# Designing a minibinder against a helix-turn-helix protein from *Gracilinema caldarium*

The target is a helix-turn-helix domain protein from *Gracilinema caldarium*; the sequence used here may be one domain of it. Proteins with this fold commonly bind DNA. The binder is a minibinder of 76 residues whose contacts come from three helices.

Target sequence: MMENELLNLLGHNIRQTRIEKGLSQYGLALKTGMAANSINDIENGKRWVSAKSLSRIANALEVEPYIFLLPKSFRINDGITSIKLYDDEMIKAIQSAIKEVRKRYNIDSDS

Starting binder sequence: MSREEVRREIRRFAREAAERLYEAAERGGPDGLFEALGEIFLEASRRFPNYAPEFFREFAAQLRAFPRRLRRRRRR

Modelled complex:
Amino acid sequence: MMENELLNLLGHNIRQTRIEKGLSQYGLALKTGMAANSINDIENGKRWVSAKSLSRIANALEVEPYIFLLPKSFRINDGITSIKLYDDEMIKAIQSAIKEVRKRYNIDSDS
Amino acid sequence: MSREEVRREIRRFAREAAERLYEAAERGGPDGLFEALGEIFLEASRRFPNYAPEFFREFAAQLRAFPRRLRRRRRR
Repeated sequence: MMENELLNLLGHNIRQTRIEKGLSQYGLALKTGMAANSINDIENGKRWVSAKSLSRIANALEVEPYIFLLPKSFRINDGITSIKLYDDEMIKAIQSAIKEVRKRYNIDSDS
Repeated sequence: MSREEVRREIRRFAREAAERLYEAAERGGPDGLFEALGEIFLEASRRFPNYAPEFFREFAAQLRAFPRRLRRRRRR
């Protein structure tokens, strides 16, 4: 059962990443092709984000999608893209494993 | 709680979390995966707030190991 805590975490992380990258909400909307109101609602924790939309936002902000799910205690200097205290190999292993899970489920989704 | 005790708890949690992630992805696809991952990260941060590197290391190891265990169970 998901609580509003996860929604608020996701929205907060997206907002902080957007600000770190120097983008307005309107700028992110343009890069993602999403409505500005949708970006605002997501950042304020008013609605959940589909995996597809999360990927669009992550691509626009040049980060991996799982970054938006990181709690504050797992981040450094409020810089959501600065996970430099973690071993790069460990981070790559996490990313690879998550990608493998997604690929196994969507193996035949490639055209 | 000693650092060794925390690491044992992280390994146990990471093993269960890897199973949860695979099951969630299998049932709900990418949406299930991200929801479960977010829940896992929140739980880990509550239980192990100062041990992020240890959690990530164990979670990665368990995610890599779990597909082999899953295939063995499915063979049955």

## The site on the target

The target's site is largely nonpolar. Leu6, Leu9, Leu54, Leu69, Leu70, Pro71, Phe74, Met90, Ile94 and Ala97 all belong to it. Charged residues sit among them: Glu3 and Glu5 are acidic, Arg102 and Arg104 basic.

In the starting design, the binder's second helix covers much of this surface. Its Phe34 lies against the target's Ala51, Leu54, Pro65, Leu69 and Arg102, its Phe41 against Leu69, Leu70 and Pro71, and its Leu42 against Glu5, Leu6, Leu9 and Pro71. The third helix adds Phe56, near Phe74 and Ile94, and Leu63, on Ala97.

Every structure and outcome below is computed, not measured: likely, perhaps, but unverified. Each variant is compared with the reference, meaning the best design so far.

## Around Arg102 and Phe74

The first variant combines Tyr22 to Asn, Pro30 to Glu and Phe56 to Met. The modeled complex suggests that, versus the starting design, these edits tighten binding to the target. Tyr22 rested on the target's Val101, while Asn22 hydrogen-bonds to Arg104. Pro30 made little contact; Glu30 forms a salt bridge with Arg102. Met56 keeps Phe74, Met90 and Ile94 but gives up Leu70 and Tyr86. The new charge pairing at Arg102 may contribute, though the three edits can't be separated. All three carry forward into the new reference.

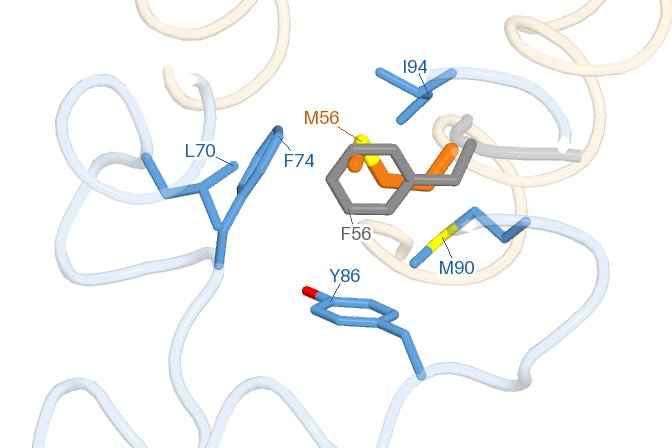
Phe56 to Met on the binder, with the old side chain in gray, the new one in orange, and the target's Leu70, Phe74, Tyr86, Met90 and Ile94 in blue. Here and below, any dashes link polar atoms that lie close in one sampled model; the text goes by what most predictions agree on, which may be fewer bonds.

## The nonpolar strip from Leu69 to Phe74

The next variant pairs Leu37 to Glu with Leu63 to Phe. In this model, the pair appears to leave the binder much worse at binding the target than the reference. Leu37 had rested on the target's Leu69, and Leu63 on Ala97. The model finds no placement it trusts for the variant, so its new contacts can't be read. A charged Glu in place of Leu beside Leu69 is a plausible problem. The reference stays.

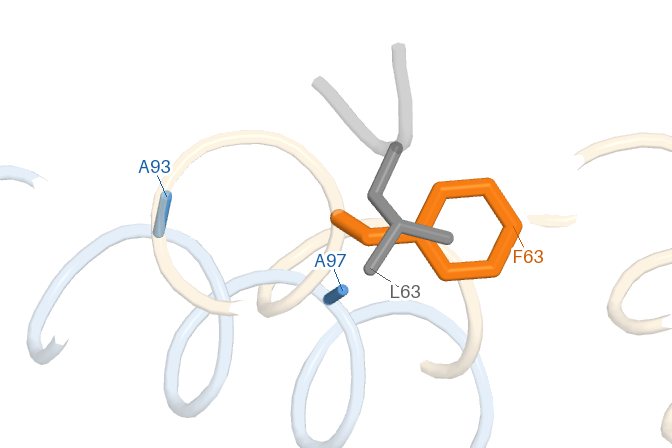
Leu63 to Phe on the binder, laid onto the earlier design's pose, near the target's Ala93 and Ala97.

Glu30 to Pro and Phe41 to Leu were evaluated together for their effect on binding to the target, and the predicted call is unfavorable. Leu41 still reaches the target's Leu69, Leu70, Pro71 and Phe74, just as Phe41 did. Pro30, however, has only a slight contact with Ala51 and no salt bridge with Arg102. Losing that charge pairing may matter, but Leu is also smaller than Phe. The reference is unchanged.

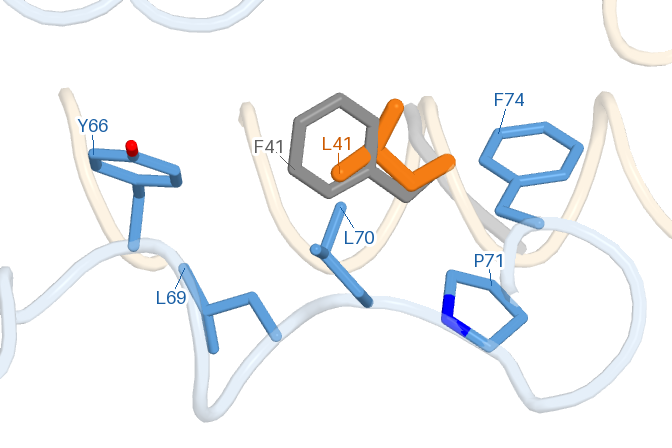
Phe41 to Leu on the binder, near the target's Tyr66, Leu69, Leu70, Pro71 and Phe74.

Another variant joins Glu30 to Pro, Phe41 to Ala and Leu42 to Ser. The modeled complex suggests that this set, versus the reference, loosens binding to the target by a wide margin. In the reference, Phe41 covers the target's Leu69 to Phe74 strip and Leu42 touches Met2, Glu5, Leu6, Leu9 and Pro71. The variant has no reliable predicted pose, so the replacement contacts are unknown. Ala and Ser are both much smaller, which probably leaves nonpolar surface uncovered. None of these edits is kept.

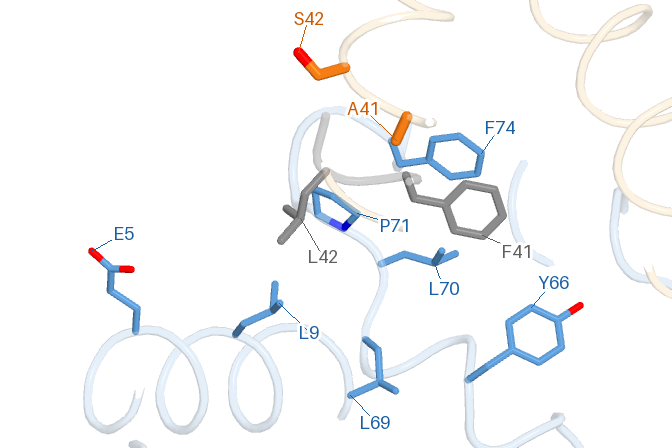
Phe41 to Ala and Leu42 to Ser on the binder, near the target's Glu5, Leu9, Tyr66, Leu69, Leu70, Pro71 and Phe74.

## The acidic residues Glu3 and Glu5

Here the edits are Glu35 to Arg, Arg46 to His and Arg76 to Gln. In this model, they appear to leave the binder better at binding the target than the reference. Glu35 lay against the target's Trp48; Arg35 keeps that contact, adds Leu6 and forms a salt bridge with Glu3. His46 trades a salt bridge with Glu5 for a hydrogen bond to it. Residue 76 has no lasting contact before or after. Opposite charge at Glu3 may help, but the edits arrive together. All three join the reference.

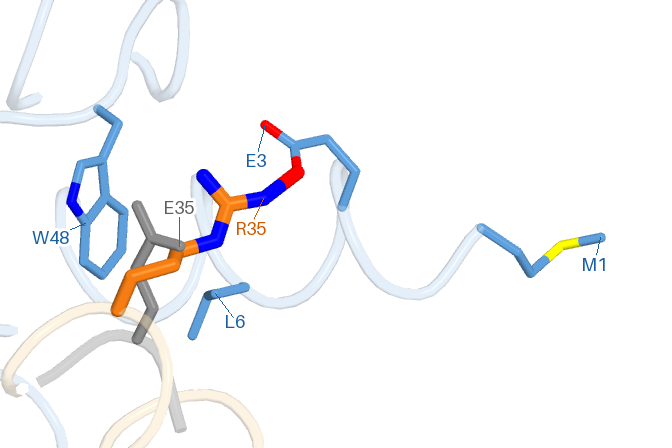
Glu35 to Arg on the binder, near the target's Met1, Glu3, Leu6 and Trp48.

Leu42 to Lys and Arg57 to Ile were evaluated for their effect on binding to the target, and the predicted call is strongly unfavorable. Lys42 keeps the target's Met2 and Glu5 but loses Leu6. Ile57 still lies on Met90, but the salt bridge Arg57 made with Asp87 is gone. A charged side chain is probably a poor substitute for Leu beside Leu6, although the loss at Asp87 could also count. The reference stands.

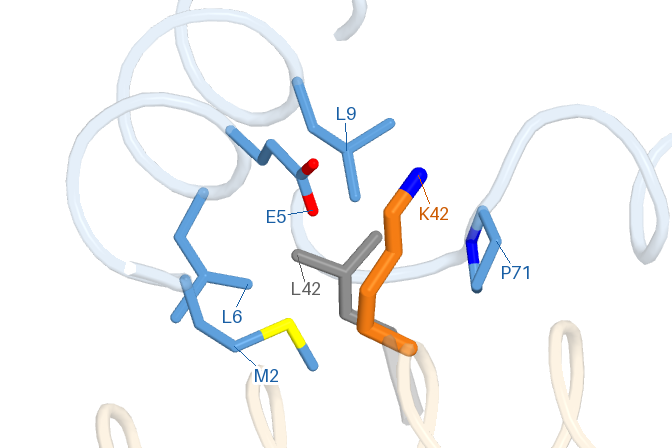
Leu42 to Lys on the binder, near the target's Met2, Glu5, Leu6, Leu9 and Pro71.

## The patch at Ala51, Leu54 and Pro65

This variant carries Gly29 to Tyr, Phe34 to Glu and Glu39 to Leu. The modeled complex suggests that the combination, versus the reference, greatly loosens binding to the target. Phe34 had covered the target's Ala51, Leu54, Pro65 and Leu69; Glu34 instead forms a salt bridge with Arg102, while Glu30 loses its own. Leu39 gains Met2 and Leu6, and Tyr29 finds no steady contact. Exchanging a large aromatic for a charge probably costs more than it returns. The reference is unaltered.

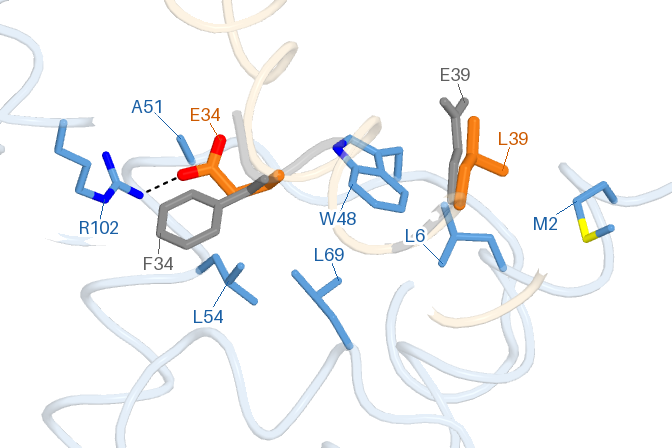
Phe34 to Glu and Glu39 to Leu on the binder, near the target's Met2, Leu6, Trp48, Ala51, Leu54, Leu69 and Arg102.

Next come Phe34 to Leu, Leu42 to Ile and Met56 to Phe. In this model, the trio appears to leave the binder worse at binding the target than the reference. Leu34 keeps the target's Ala51 and Leu69 but loses Leu54 and Pro65. Ile42 gains Leu9, and Phe56 gains Leu70 and Leu85. The smaller side chain at 34 may explain part of the result, since the other two positions add contacts. The edits are dropped.

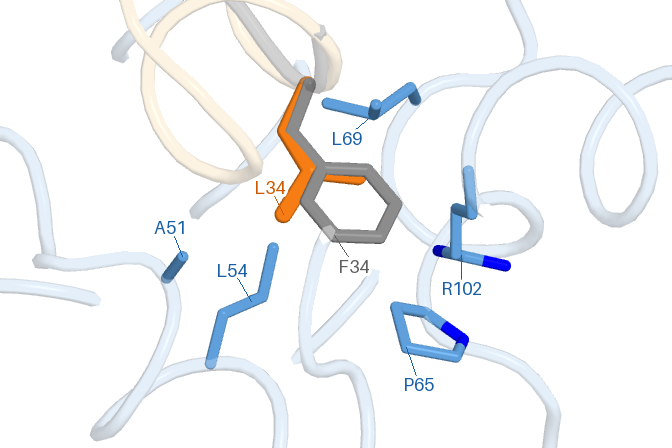
Phe34 to Leu on the binder, near the target's Ala51, Leu54, Pro65, Leu69 and Arg102.

## From Glu3 across to Phe74

Arg35 to His and Ala60 to Val were evaluated for their effect on binding to the target, and the predicted call is favorable. His35 keeps the target's Leu6 and Trp48 and replaces the salt bridge to Glu3 with a hydrogen bond. Val60 keeps Ala93 and Ile94 and adds Met90. Elsewhere, Arg57 loses its salt bridge with Asp87. The larger nonpolar side chain at 60 may help, but neither edit is tested alone. Both enter the reference.

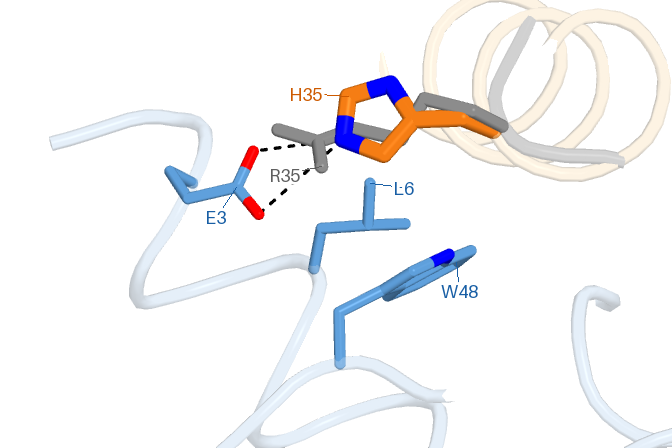
Arg35 to His on the binder, near the target's Glu3, Leu6 and Trp48.

The following variant has Ala25 to Thr and Phe41 to Asn. The modeled complex suggests that these edits, versus the reference, loosen binding to the target. Thr25 keeps the target's Tyr105 and adds Val101. Asn41 hydrogen-bonds to the backbone of Leu69 and still touches Pro71, but no longer covers Leu70 or Phe74. One hydrogen bond probably doesn't repay the lost nonpolar contact. The reference keeps Ala25 and Phe41.

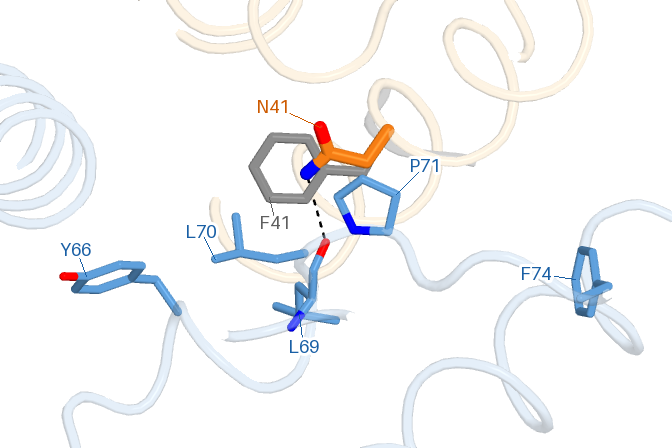
Phe41 to Asn on the binder, near the target's Tyr66, Leu69, Leu70, Pro71 and Phe74.

Phe41 to Asn returns, now with Leu42 to Arg and Ser45 to Tyr. In this model, the set appears to leave the binder far worse at binding the target than the reference. There, Phe41 and Leu42 cover nonpolar surface from the target's Leu6 to Phe74, and Ser45 touches Pro71 and Phe74. No dependable pose emerges, so the new contacts remain unknown. Putting polar and charged groups at two nonpolar positions is a likely cause. Nothing carries forward.

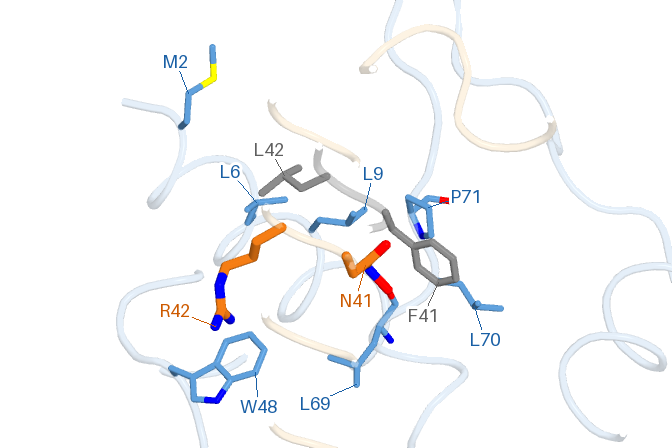
Phe41 to Asn and Leu42 to Arg on the binder, near the target's Met2, Leu6, Leu9, Trp48, Leu69, Leu70 and Pro71.

Glu43 to Met, Ala52 to Phe and Pro67 to Glu were evaluated for their effect on binding to the target, and the predicted call is unfavorable. Met43 gains the target's Met2, and Phe52 keeps Phe74 while adding Pro71. Glu67 loses Arg104 and comes only loosely near Glu100. Meanwhile the binder's Phe41, Ser45 and Phe55 all lose Phe74. The bulkier Phe52 may disturb these neighbors. The reference holds.

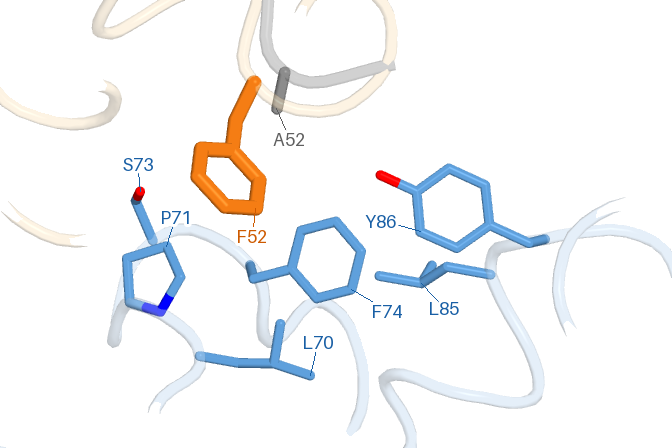
Ala52 to Phe on the binder, near the target's Leu70, Pro71, Ser73, Phe74, Leu85 and Tyr86.

## Leu69 and Ala97

Phe34 to Leu is now paired with Leu63 to Phe. The modeled complex suggests that the pair, versus the reference, loosens binding to the target considerably. Leu34 retains only the target's Ala51, losing Leu54, Pro65 and Leu69. Phe63 keeps Ala97 and adds Val101. The smaller residue at 34 again seems to leave surface uncovered, though Phe63 may share the blame. Both edits are set aside.

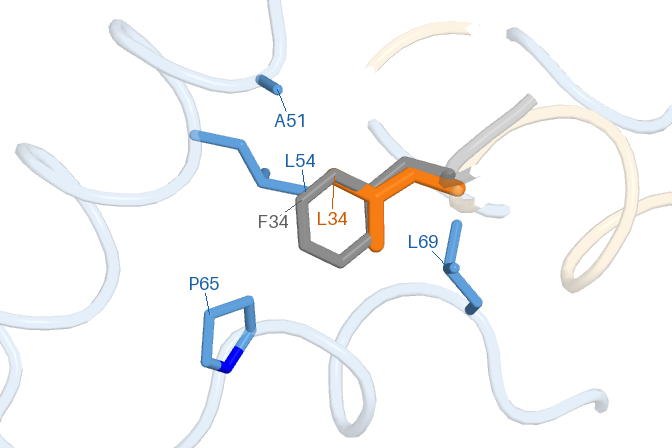
Phe34 to Leu on the binder, near the target's Ala51, Leu54, Pro65 and Leu69.

The next pair is His35 to Val and Phe41 to Val. In this model, it appears to leave the binder much worse at binding the target than the reference. Val35 keeps the target's Trp48 but loses Leu6 and the hydrogen bond to Glu3. Val41 keeps Leu70, Pro71 and Phe74 but not Leu69. Val is smaller than either original and cannot hydrogen-bond through its side chain as His does, a plausible double cost. The reference remains.

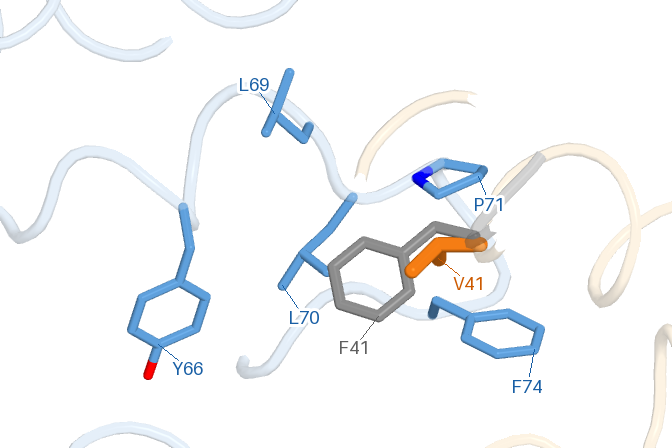
Phe41 to Val on the binder, near the target's Tyr66, Leu69, Leu70, Pro71 and Phe74.

Leu37 to Met and Ala44 to Leu were evaluated for their effect on binding to the target, and the predicted call is strongly unfavorable. Met37 keeps the target's Leu69 and adds Ile98, while Leu44 makes fuller contact with Phe74. Elsewhere, Phe41 loses Leu69 and Ser45 loses Phe74. These modest shifts don't clearly explain so large a drop. Neither edit is adopted.

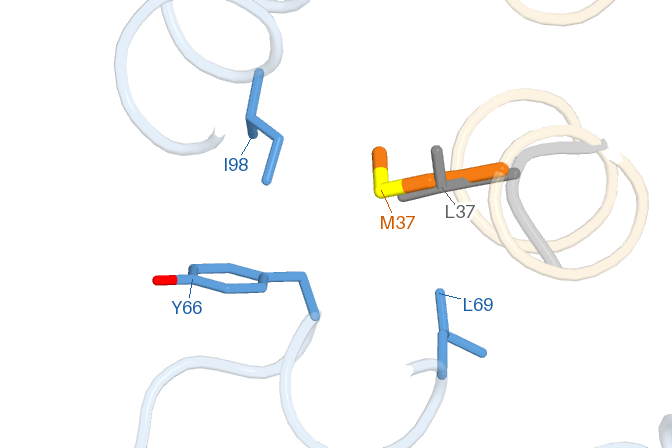
Leu37 to Met on the binder, near the target's Tyr66, Leu69 and Ile98.

Leu37 to Met also appears with Phe41 to Trp and Leu63 to Glu. The modeled complex suggests that this combination, versus the reference, loosens binding to the target by a large margin. Met37 still rests on the target's Leu69. Trp41 keeps all of Phe41's contacts and adds Tyr66 and Ile94. Glu63, by contrast, loses Ala97 and finds nothing steady. A charge in that nonpolar spot is a likely liability. The reference is retained.

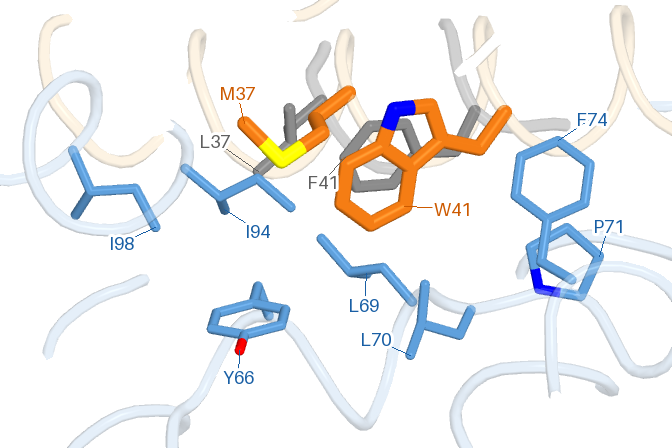
Phe41 to Trp and Leu37 to Met on the binder, near the target's Tyr66, Leu69, Leu70, Pro71, Phe74, Ile94 and Ile98.

## Arg102 and the residues beyond it

This variant combines Glu26 to Asp with Glu30 to His. In this model, the two edits appear to leave the binder worse at binding the target than the reference. Asp26 still touches the target's Tyr105. Glu30 had a salt bridge with Arg102 and contact with Asn106; His30 instead meets Ala51 and Ile107 and hydrogen-bonds to the backbone of Asp108. Losing the negative charge opposite Arg102 may outweigh those gains. Glu26 and Glu30 stay.

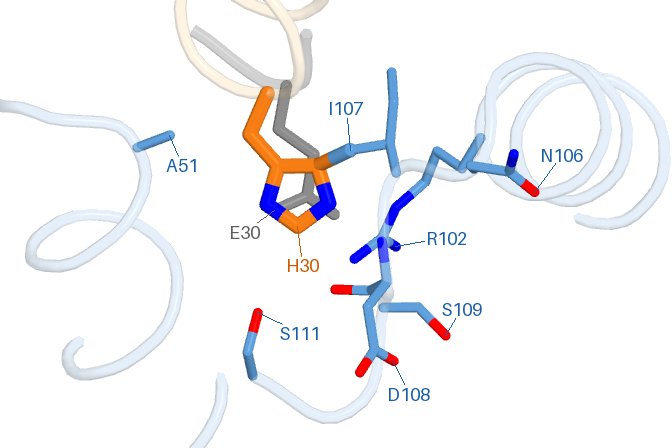
Glu30 to His on the binder, near the target's Ala51, Arg102, Asn106, Ile107, Asp108, Ser109 and Ser111.

Glu30 to Pro, His35 to Glu and Met56 to Phe were evaluated together for their effect on binding to the target, and the predicted call is strongly unfavorable. Pro30 touches the target's Ile107 but loses Arg102. Glu35 has only faint contact with Leu6 and Trp48, and no hydrogen bond to Glu3. Phe56 keeps Phe74, Tyr86 and Ile94 and adds Met90. The charge changes at 30 and 35 probably hurt, since they remove a partner for Arg102 and set an acid near Glu3. The reference is unchanged.

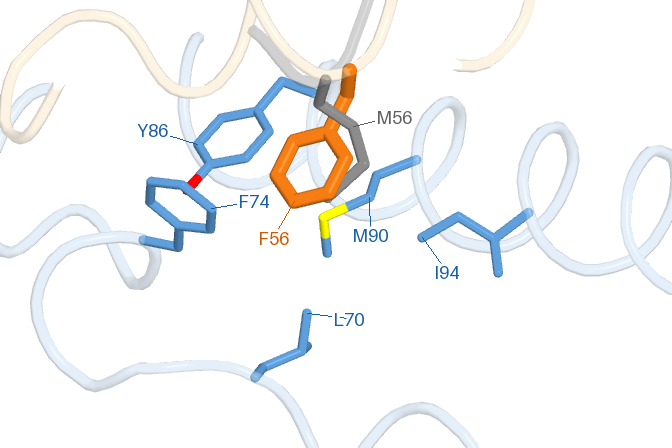
Met56 to Phe on the binder, near the target's Leu70, Phe74, Tyr86, Met90 and Ile94.

The overall best is therefore the reference that gained His35 and Val60. It differs from the start by Asn22, Glu30, His35, His46, Met56, Val60 and Gln76, and it is predicted to bind far better.

Final binder sequence: MSREEVRREIRRFAREAAERLNEAAERGGEDGLFHALGEIFLEASHRFPNYAPEFMREFVAQLRAFPRRLRRRRRQ

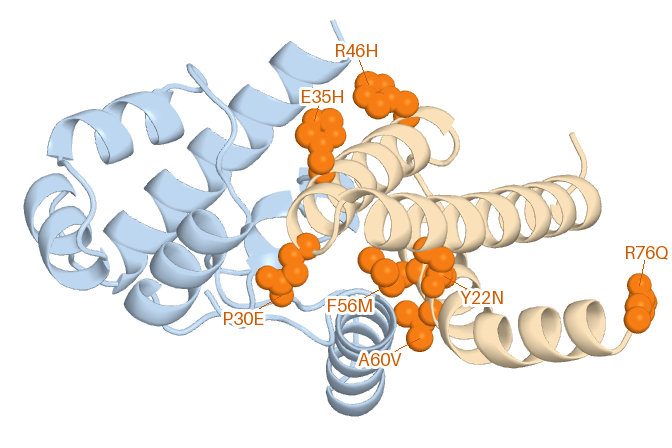
The whole final complex, with the target in pale blue, the binder in pale orange, and the side chains that differ from the start as orange spheres.

## What this target wants from a binder

Every variant here changes at least two residues, so these lessons are what the predictions favor, not proven effects of single positions.

The core of the interface is nonpolar. The predictions favor Phe41 over the target's Leu69, Leu70, Pro71 and Phe74: every variant replacing it, whether with Leu, Ala, Asn, Val or Trp, is predicted to be worse. Phe34 follows the same pattern with Leu and Glu, which suggests a large aromatic suits Ala51, Leu54 and Pro65. Leu is favored at 42, beside Leu6 and Leu9, over Ser, Lys, Ile and Arg. It is also favored at 37, on Leu69, and at 63, on Ala97. Near Met90 and Ile94, Met56 is favored over Phe in each comparison, and Val60 appears in the best design.

Charge matters around that core. An acid at 30 suits Arg102, where variants with Pro or His fare worse. At 35, near Glu3, Arg and then His accompany gains, while variants with Val or a return to Glu lose. His46 hydrogen-bonds to Glu5, but its own contribution is unresolved.

The predictions advise against placing charged or small polar side chains on the nonpolar core, shrinking its aromatics, or setting an acid near Glu3. They also warn against simply counting contacts: Trp41, Ile42 and Phe63 all reach more of the target, yet each belongs to a variant predicted to bind less well.